Substitutions in a minibinder for a DUF1499 domain-containing protein

The target is a DUF1499 domain-containing protein from Stenotrophomonas, in the form of this sequence: MTFAFPAYHEVTLPGIKTAEAVEAGMRSAGWSNIHRQGSTISCRVGFNLWSFGETMVITLASDHAVLRSTCILPTQCVDWGKNRRNVQKLLAMLAG
The binder is an 81-residue minibinder, and its starting sequence is: GLKKEIKKLAKKLARLRKKFAKKNGIKDFEAPEDDEALDAQVEADADEVLDQGLSEEELYMIKYDTIAQIIFIYYLLLINQ

Predicted structure:
Amino acid sequence: MTFAFPAYHEVTLPGIKTAEAVEAGMRSAGWSNIHRQGSTISCRVGFNLWSFGETMVITLASDHAVLRSTCILPTQCVDWGKNRRNVQKLLAMLAG
Amino acid sequence: GLKKEIKKLAKKLARLRKKFAKKNGIKDFEAPEDDEALDAQVEADADEVLDQGLSEEELYMIKYDTIAQIIFIYYLLLINQ
């Protein structure tokens, strides 16, 4: 097991994604503080059972997107799978 | 054993987070209302992590990470009185 400080999970999706679709997915997931800057869309996943919250950052490129969920607390190295579940939740919203 | 200790700490931390969320009116906090259901969910998630064949050193890293967060949440609860 590899520890990161803070704990995170990252995936890369092939294909073209729009900022509008990502923002809609974040809203459907119930996440807050959705902010777009350049090619990135970010939001906050609120305080929960597994962490003090996470930050979602989606980076849009011409033919792929990078989705990353990262714990807010810099010293937290164990997320109990929460960052992976965040990414999976957004993926589900984007597929629908 | 060490895994059992970690699960007890994880359950304690989850309950402290639920307490903090209630005291601070965090409306988007998702948790089972029942403490027994909360403990069961935390144990299931912890088992998924702890059943990866982790070394003793990795288990101690997880234990101390959990303890540090417990200390931090107690601090947050103190300043929110």
Nothing here was measured at the bench; the structures and the effects on binding are all computed predictions.

Problem: The first trial makes Q41L/A46V in helix 2 of the starting design. One substitution trades a polar side chain for a greasy one, and the other enlarges a small nonpolar one. What happens to predicted binding?

Solution: Predicted binding is improved, and both substitutions are carried forward. In the starting design, binder Q41 packs on target W50 and binder A46 on target W80. Afterwards L41 only grazes L49 and W50, V46 still covers W80, and neighboring V42 now packs on W50, while binder D45 loses a hydrogen bond to W50. More nonpolar surface facing two tryptophans is a plausible reason, but the trial cannot divide the credit.

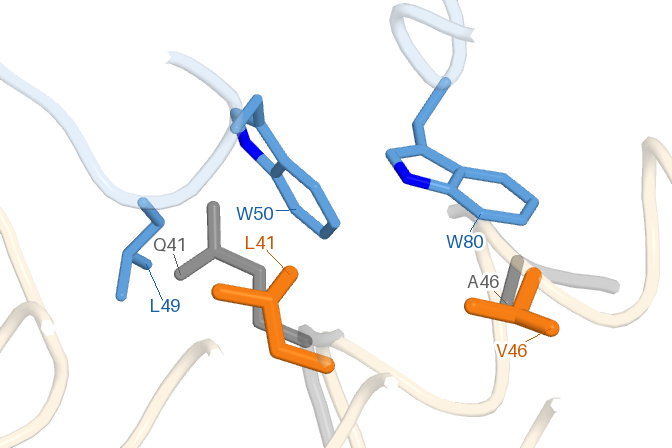
Close-up of Q41L/A46V, with the old side chains in gray, the new ones in orange and target residues L49, W50 and W80 in blue. Throughout, dashed lines are the polar contacts of just the one model drawn; the text follows the consensus of the predictions, so the two can differ.

Problem: D45E lengthens an acidic side chain in helix 2 by one carbon and keeps its charge. Does that small change matter?

Solution: It does: predicted affinity increases, and E45 joins the best design so far. Binder D45 packs on target W50. E45 keeps that contact and adds a salt bridge with target R85, while binder L41 now packs on W50 as well. The extra reach of the longer side chain probably helps.

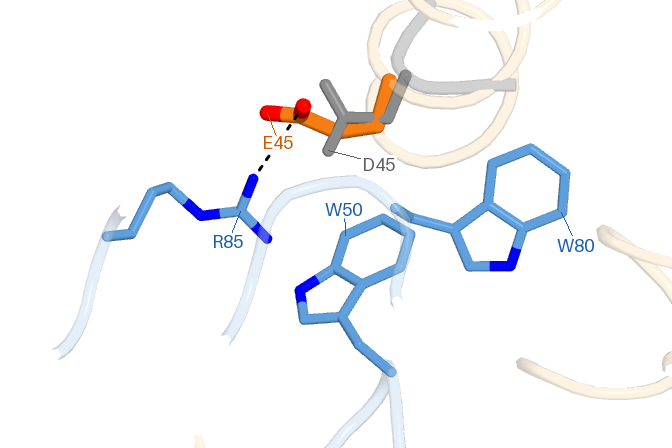
Close-up of D45E with target residues W50, W80 and R85.

Problem: D65L, in helix 3, replaces a charged side chain with a nonpolar one of similar size. How does the interface take it?

Solution: The substitution is expected to reduce affinity, so D65 stays. In the best design so far, this binder residue packs on target Q76 and C77 and hydrogen-bonds to the backbone of C77 and V78. L65 keeps only the packing on C77, and nearby binder residues Q69, F72 and L76 each lose a contact. Leucine's side chain cannot hydrogen-bond, which likely explains the loss.

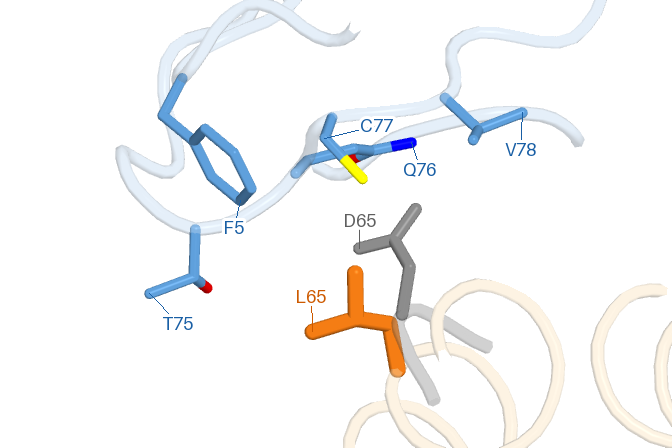
Close-up of D65L with target residues F5, T75, Q76, C77 and V78.

Problem: L54F puts an aromatic ring in place of an aliphatic side chain, in the loop before helix 3. Is the larger residue an advantage?

Solution: Predicted binding is unchanged, and L54 is kept. Binder L54 packs on target M1, whereas F54 packs on target F3 instead, and binder I6 picks up a contact with W80. One nonpolar contact seems to stand in for another.

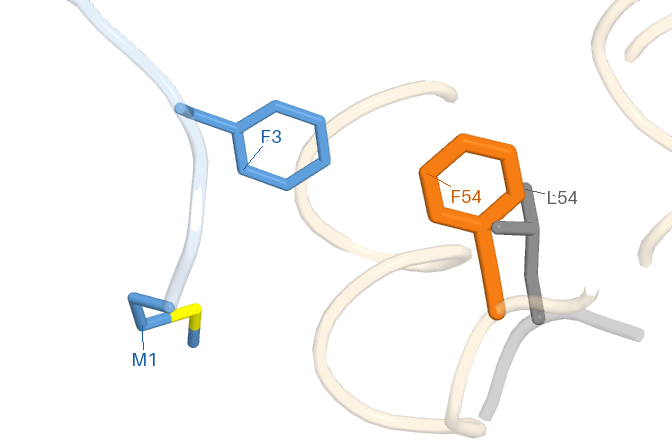
Close-up of L54F with target residues M1 and F3.

Problem: A21K swaps a tiny side chain in helix 1 for a long, positively charged one. Can this position take it?

Solution: Predicted affinity decreases, and A21 remains. The alanine packs on target F47, but the lysine makes no lasting contact with the target. A charged group is probably a poor partner for a phenylalanine that a small nonpolar residue can cover.

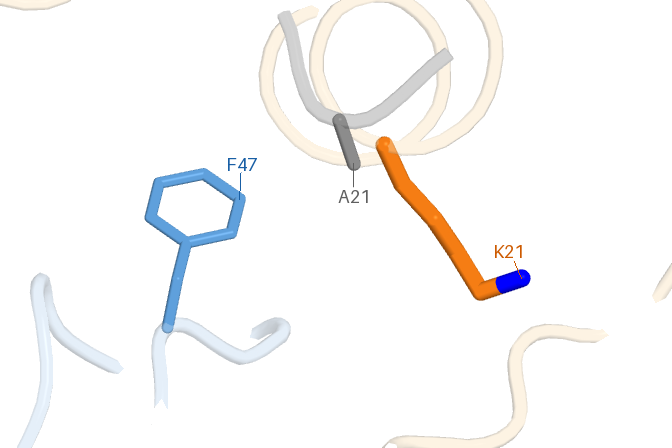
Close-up of A21K with target residue F47.

Problem: F72W exchanges one aromatic residue for a larger one in helix 3. Does the added size count?

Solution: It makes no difference to predicted binding, so the best design so far keeps F72. Both side chains pack on target F52 and L73. With the same neighbors and the same nonpolar character, the two rings appear interchangeable.

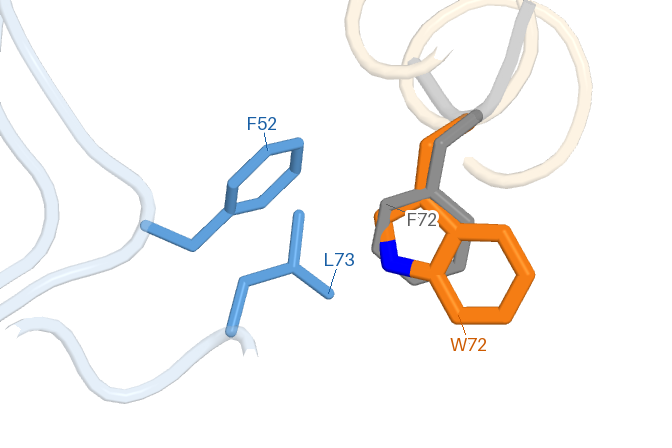
Close-up of F72W with target residues F52 and L73.

Problem: A31M/V46Y enlarges two binder residues together, one in the loop before helix 2 and the other within that helix. What does the extra bulk do?

Solution: The pair is predicted to destabilize the complex strongly, and neither substitution is kept. Binder A31 packs on target L49, while M31 hardly touches it. Y46 still packs on W80, as V46 does, yet binder D65 loses its hydrogen bond to the backbone of V78. Crowding is a possible cause, but the trial does not show which residue is responsible.

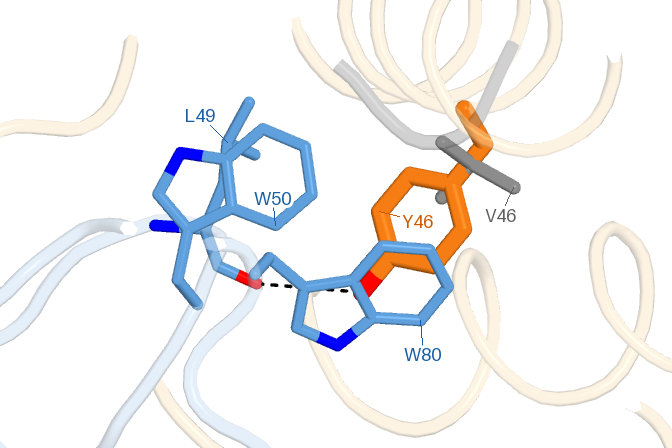
Close-up of V46Y, the old binder laid onto the new pose, with target residues L49, W50 and W80.

Problem: E58K/F72L changes helix 3 twice, reversing a charge at one position and replacing an aromatic ring with an aliphatic side chain at the other. What is the combined effect?

Solution: Predicted binding stays level, and both original residues are retained. K58, like E58, hydrogen-bonds to the backbone of target M1 and packs on F3. L72 still packs on F52 and L73. Binder Q69 gains a contact with L73 while L76 loses one with F52. The main contacts survive, which fits the flat outcome.

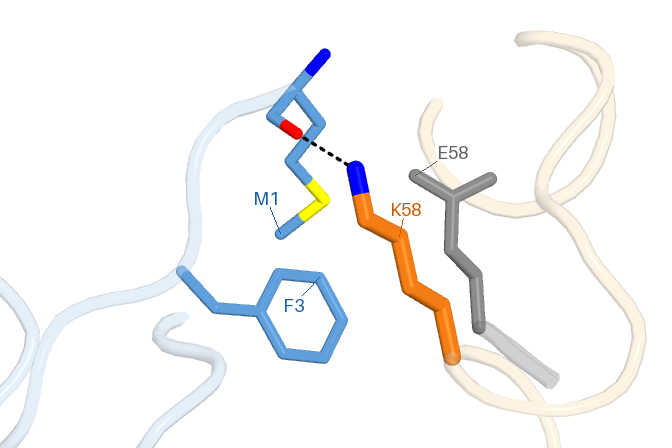
Close-up of E58K with target residues M1 and F3.

Problem: I62W places a large aromatic residue where helix 3 has a medium-sized aliphatic one. Is there room for it?

Solution: Apparently not: the substitution is expected to reduce affinity greatly, and I62 stays. The isoleucine packs on target F3, V78 and W80; the tryptophan loses F3. Elsewhere, binder V49 comes off W80, and R17 loses its packing on F52 and its hydrogen bond to the backbone of S51. New contacts from A10 to W80 and from R17 to W50 do not make up for this. The side chain is probably too bulky for its surroundings.

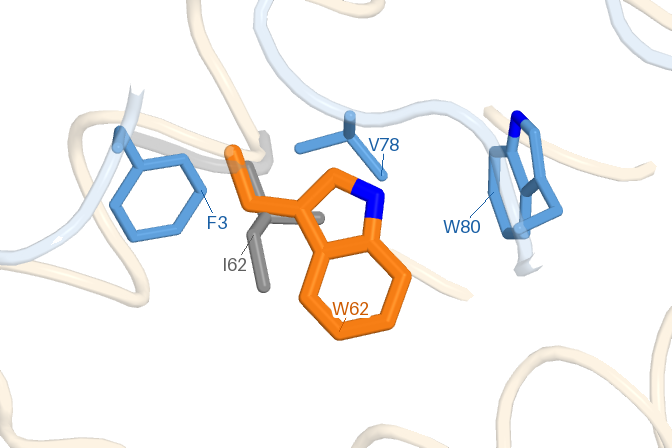
Close-up of I62W with target residues F3, V78 and W80.

Problem: I67Y, also in helix 3, turns an aliphatic residue into an aromatic one with a hydroxyl group. Does the target notice?

Solution: Predicted binding is unchanged, and I67 is kept. Neither side chain has a steady contact with the target, although binder Q69 gains packing on L73. A position this far from the partner has little direct influence on it.

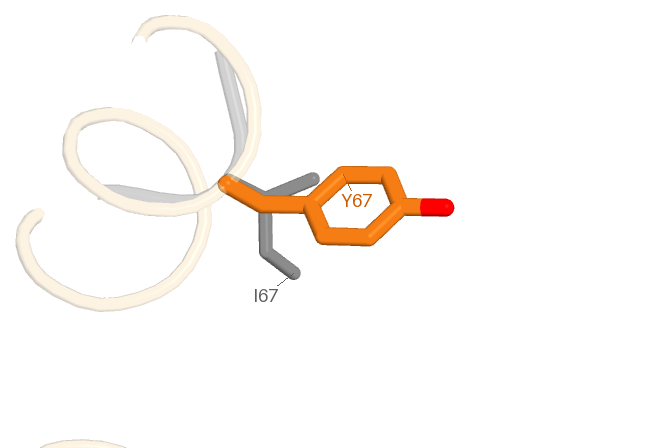
Close-up of I67Y, where no target residue is close enough to be drawn.

Problem: F29L/T66Y removes an aromatic ring from the loop after helix 1 and adds one in helix 3. Do the two changes balance?

Solution: They do not. Predicted affinity decreases sharply, and the best design so far stands. L29 keeps the contacts of F29 with target F47, N48 and L49, and Y66 gains both packing and a hydrogen bond with W80, which T66 only brushes. Meanwhile, binder L41 and V42 lose W50, and E45 loses its salt bridge with R85. The new bulk at 66 may disturb helix 2, but the two substitutions were not separated.

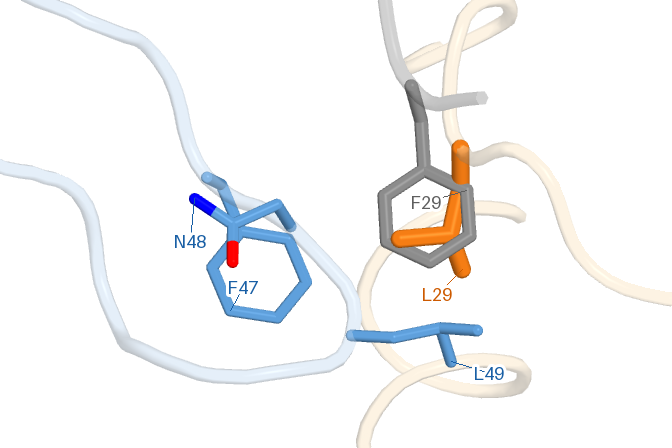
Close-up of F29L with target residues F47, N48 and L49.

Problem: R17Y replaces a long, positively charged side chain in helix 1 with an aromatic one. Can tyrosine fill the role?

Solution: The change is predicted to destabilize the complex by a wide margin, and R17 remains. The arginine packs on target F47, L49, S51 and F52 and hydrogen-bonds to the backbone of L49 and S51. Tyrosine matches that packing and adds W50, but makes neither hydrogen bond. Binder Q69 also loses F52, and I73 loses F47. The missing polar contacts are a likely reason.

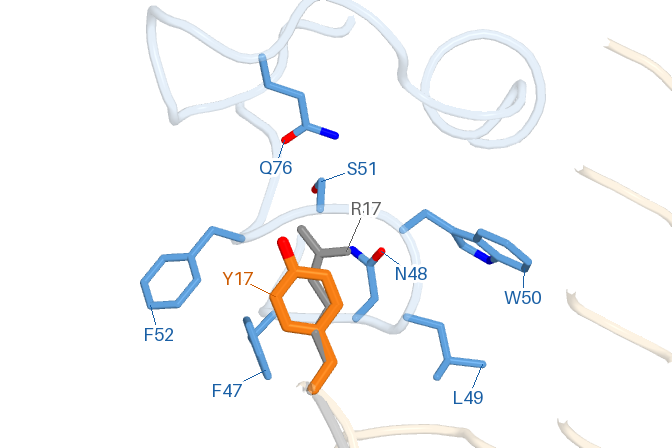
Close-up of R17Y with target residues F47, N48, L49, W50, S51, F52 and Q76.

Problem: I62V/F72M makes two nonpolar exchanges in helix 3, trimming one side chain and replacing a ring with a flexible chain. What follows?

Solution: Predicted binding holds steady, and neither substitution is adopted. V62 keeps all three contacts of I62, with target F3, V78 and W80. M72 stays on F52 but gives up L73. Both positions remain nonpolar without added bulk, which may be why little changes.

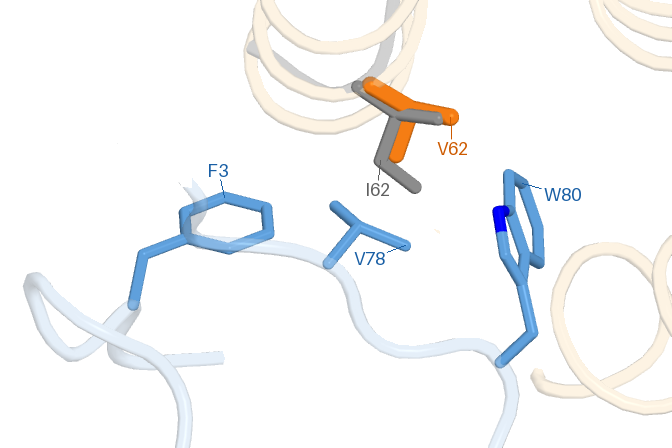
Close-up of I62V with target residues F3, V78 and W80.

Problem: L41K puts a positive charge at a helix 2 position that the first trial made nonpolar. Is the charge a handicap?

Solution: No effect on affinity is predicted, and L41 is kept. L41 packs on target W50, and K41 packs on both L49 and W50. The long hydrocarbon part of lysine can probably cover the tryptophan much as leucine does.

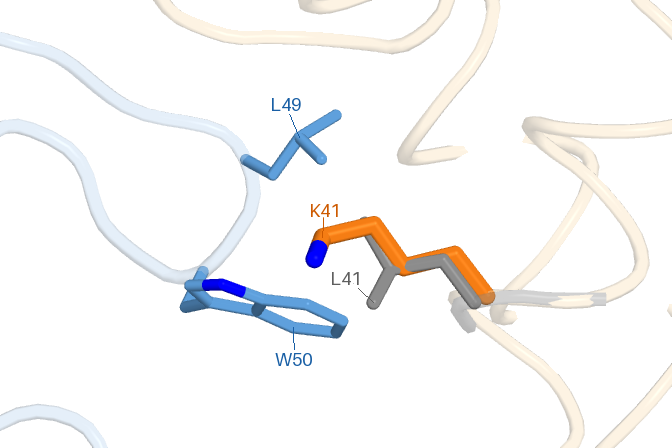
Close-up of L41K with target residues L49 and W50.

Problem: D28G/E45M removes two acidic side chains, one in the loop after helix 1 and one in helix 2. How much do those charges matter?

Solution: Predicted binding is unchanged, and D28 and E45 both stay. D28 barely reaches target G46, and G28 makes no steady contact. M45 gives up the salt bridge with R85 but packs on R85 and W50, while binder E48 gains a salt bridge with target R84. Methionine's length may offset the lost charge at 45.

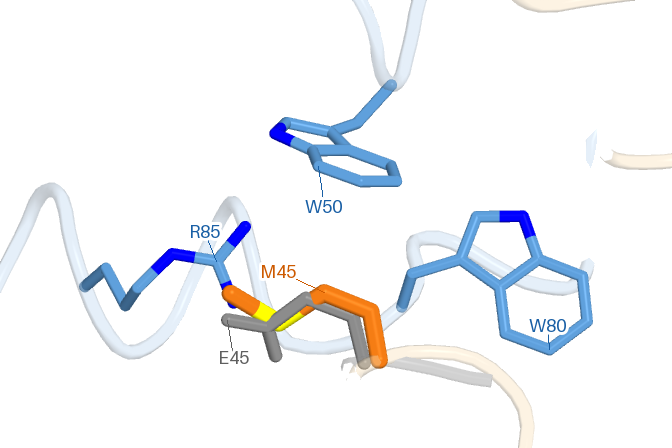
Close-up of E45M with target residues W50, W80 and R85.

Problem: R17H/F29R exchanges a long basic side chain for a shorter ring in helix 1 and puts a charged residue in place of an aromatic one in the following loop. Does the complex tolerate both?

Solution: It seems to, since predicted affinity is unchanged; R17 and F29 are nevertheless retained. H17 packs on the same four target residues as R17 and hydrogen-bonds to the backbone of N48 and S51. R29 loses every steady contact, but binder D28 now packs on N48 and hydrogen-bonds to the backbone of L49. These polar contacts may compensate for what F29 gave.

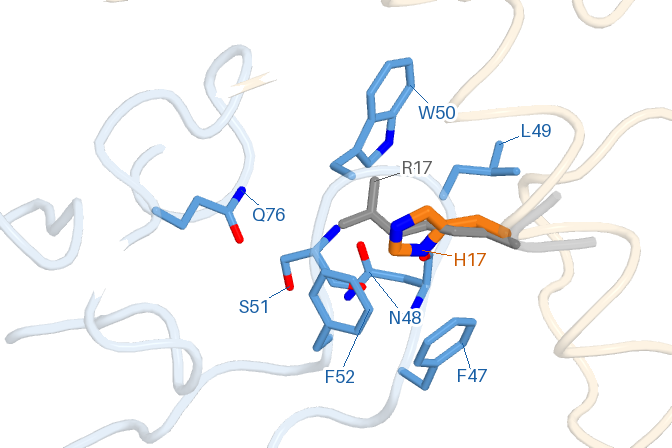
Close-up of R17H with target residues F47, N48, L49, W50, S51, F52 and Q76.

Problem: E30Q removes a negative charge from the loop before helix 2 and keeps nearly the same shape. Does the charge do any work?

Solution: None that shows: predicted binding is unchanged, and E30 stays. Either residue merely skims target L49, so there is little contact to gain or lose.

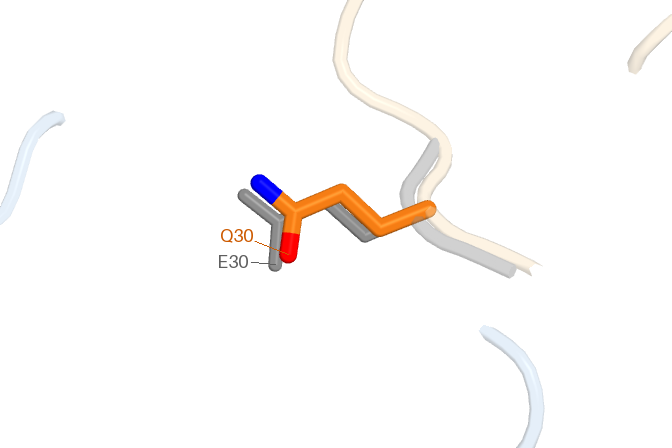
Close-up of E30Q, where no target residue is close enough to be drawn.

Problem: E58Q neutralizes an acidic residue in helix 3 and leaves its size almost the same. Is the charge needed here?

Solution: Predicted affinity does not move, and E58 is kept. Q58 preserves the hydrogen bond to the backbone of target M1 and the packing on F3, and binder Q69 gains L73. The hydrogen bond evidently does not depend on a negative charge.

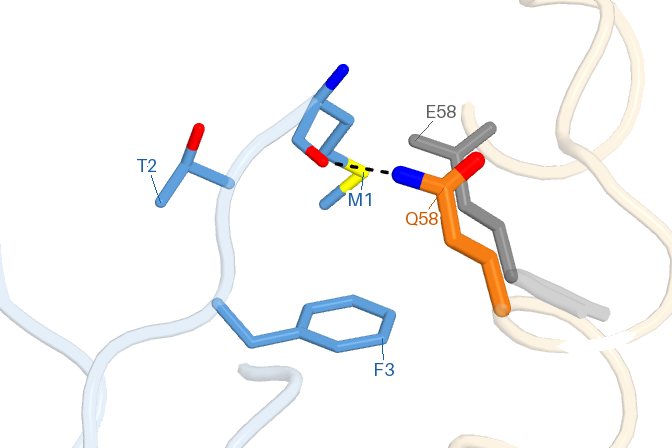
Close-up of E58Q with target residues M1, T2 and F3.

Problem: E58A cuts the same side chain back to a single methyl group. What is lost with it?

Solution: Very little, it appears, as predicted binding is again unchanged and E58 stays. A58 loses the hydrogen bond to the backbone of M1 but still packs on F3. That hydrogen bond probably contributes little overall.

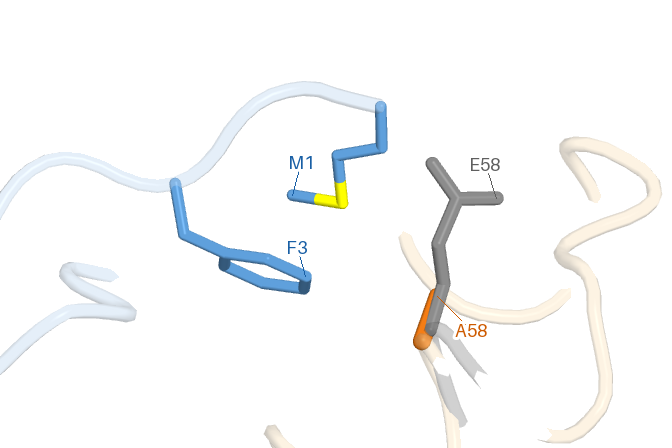
Close-up of E58A with target residues M1 and F3.

The best design overall is the one reached in the second trial, with Q41L, A46V and D45E, and its predicted binding is far stronger than that of the starting design: GLKKEIKKLAKKLARLRKKFAKKNGIKDFEAPEDDEALDALVEAEVDEVLDQGLSEEELYMIKYDTIAQIIFIYYLLLINQ

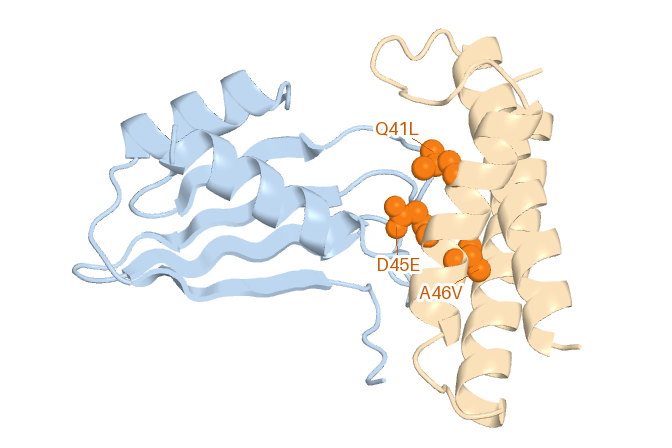
The whole final complex, with the target in pale blue, the binder in pale orange and the side chains that differ from the start as orange spheres.

What, then, does this target want from a binder? The predictions favor nonpolar cover over its exposed rings, with a few well-placed polar contacts. Near target W50 and W80, position 41 accepts leucine or lysine, and position 45 favors a longer side chain than aspartate, with glutamate or methionine serving about equally, the latter tested only alongside D28G. Valine suits position 46, though its share of the first gain is unknown, and tyrosine there is suspect only in company with A31M. Position 62 calls for isoleucine or valine and has no room for tryptophan.

Two polar positions stand out. Position 17 needs a side chain that hydrogen-bonds to the backbone around L49 and S51, as arginine does and histidine can, at least beside F29R; tyrosine fails in the model. Position 65 favors aspartate, which hydrogen-bonds to the backbone of C77 and V78, over leucine.

Position 21 should stay small and uncharged against F47. Position 72 needs only a nonpolar side chain of fair size, and position 54 takes leucine or phenylalanine. Positions 30, 58 and 67 are forgiving in every version tried, so they offer freedom for other design goals. Position 29 remains unsettled, because both of its substitutions came with a partner. The predictions advise against bulk in tight places and against giving up hydrogen bonds at 17 and 65.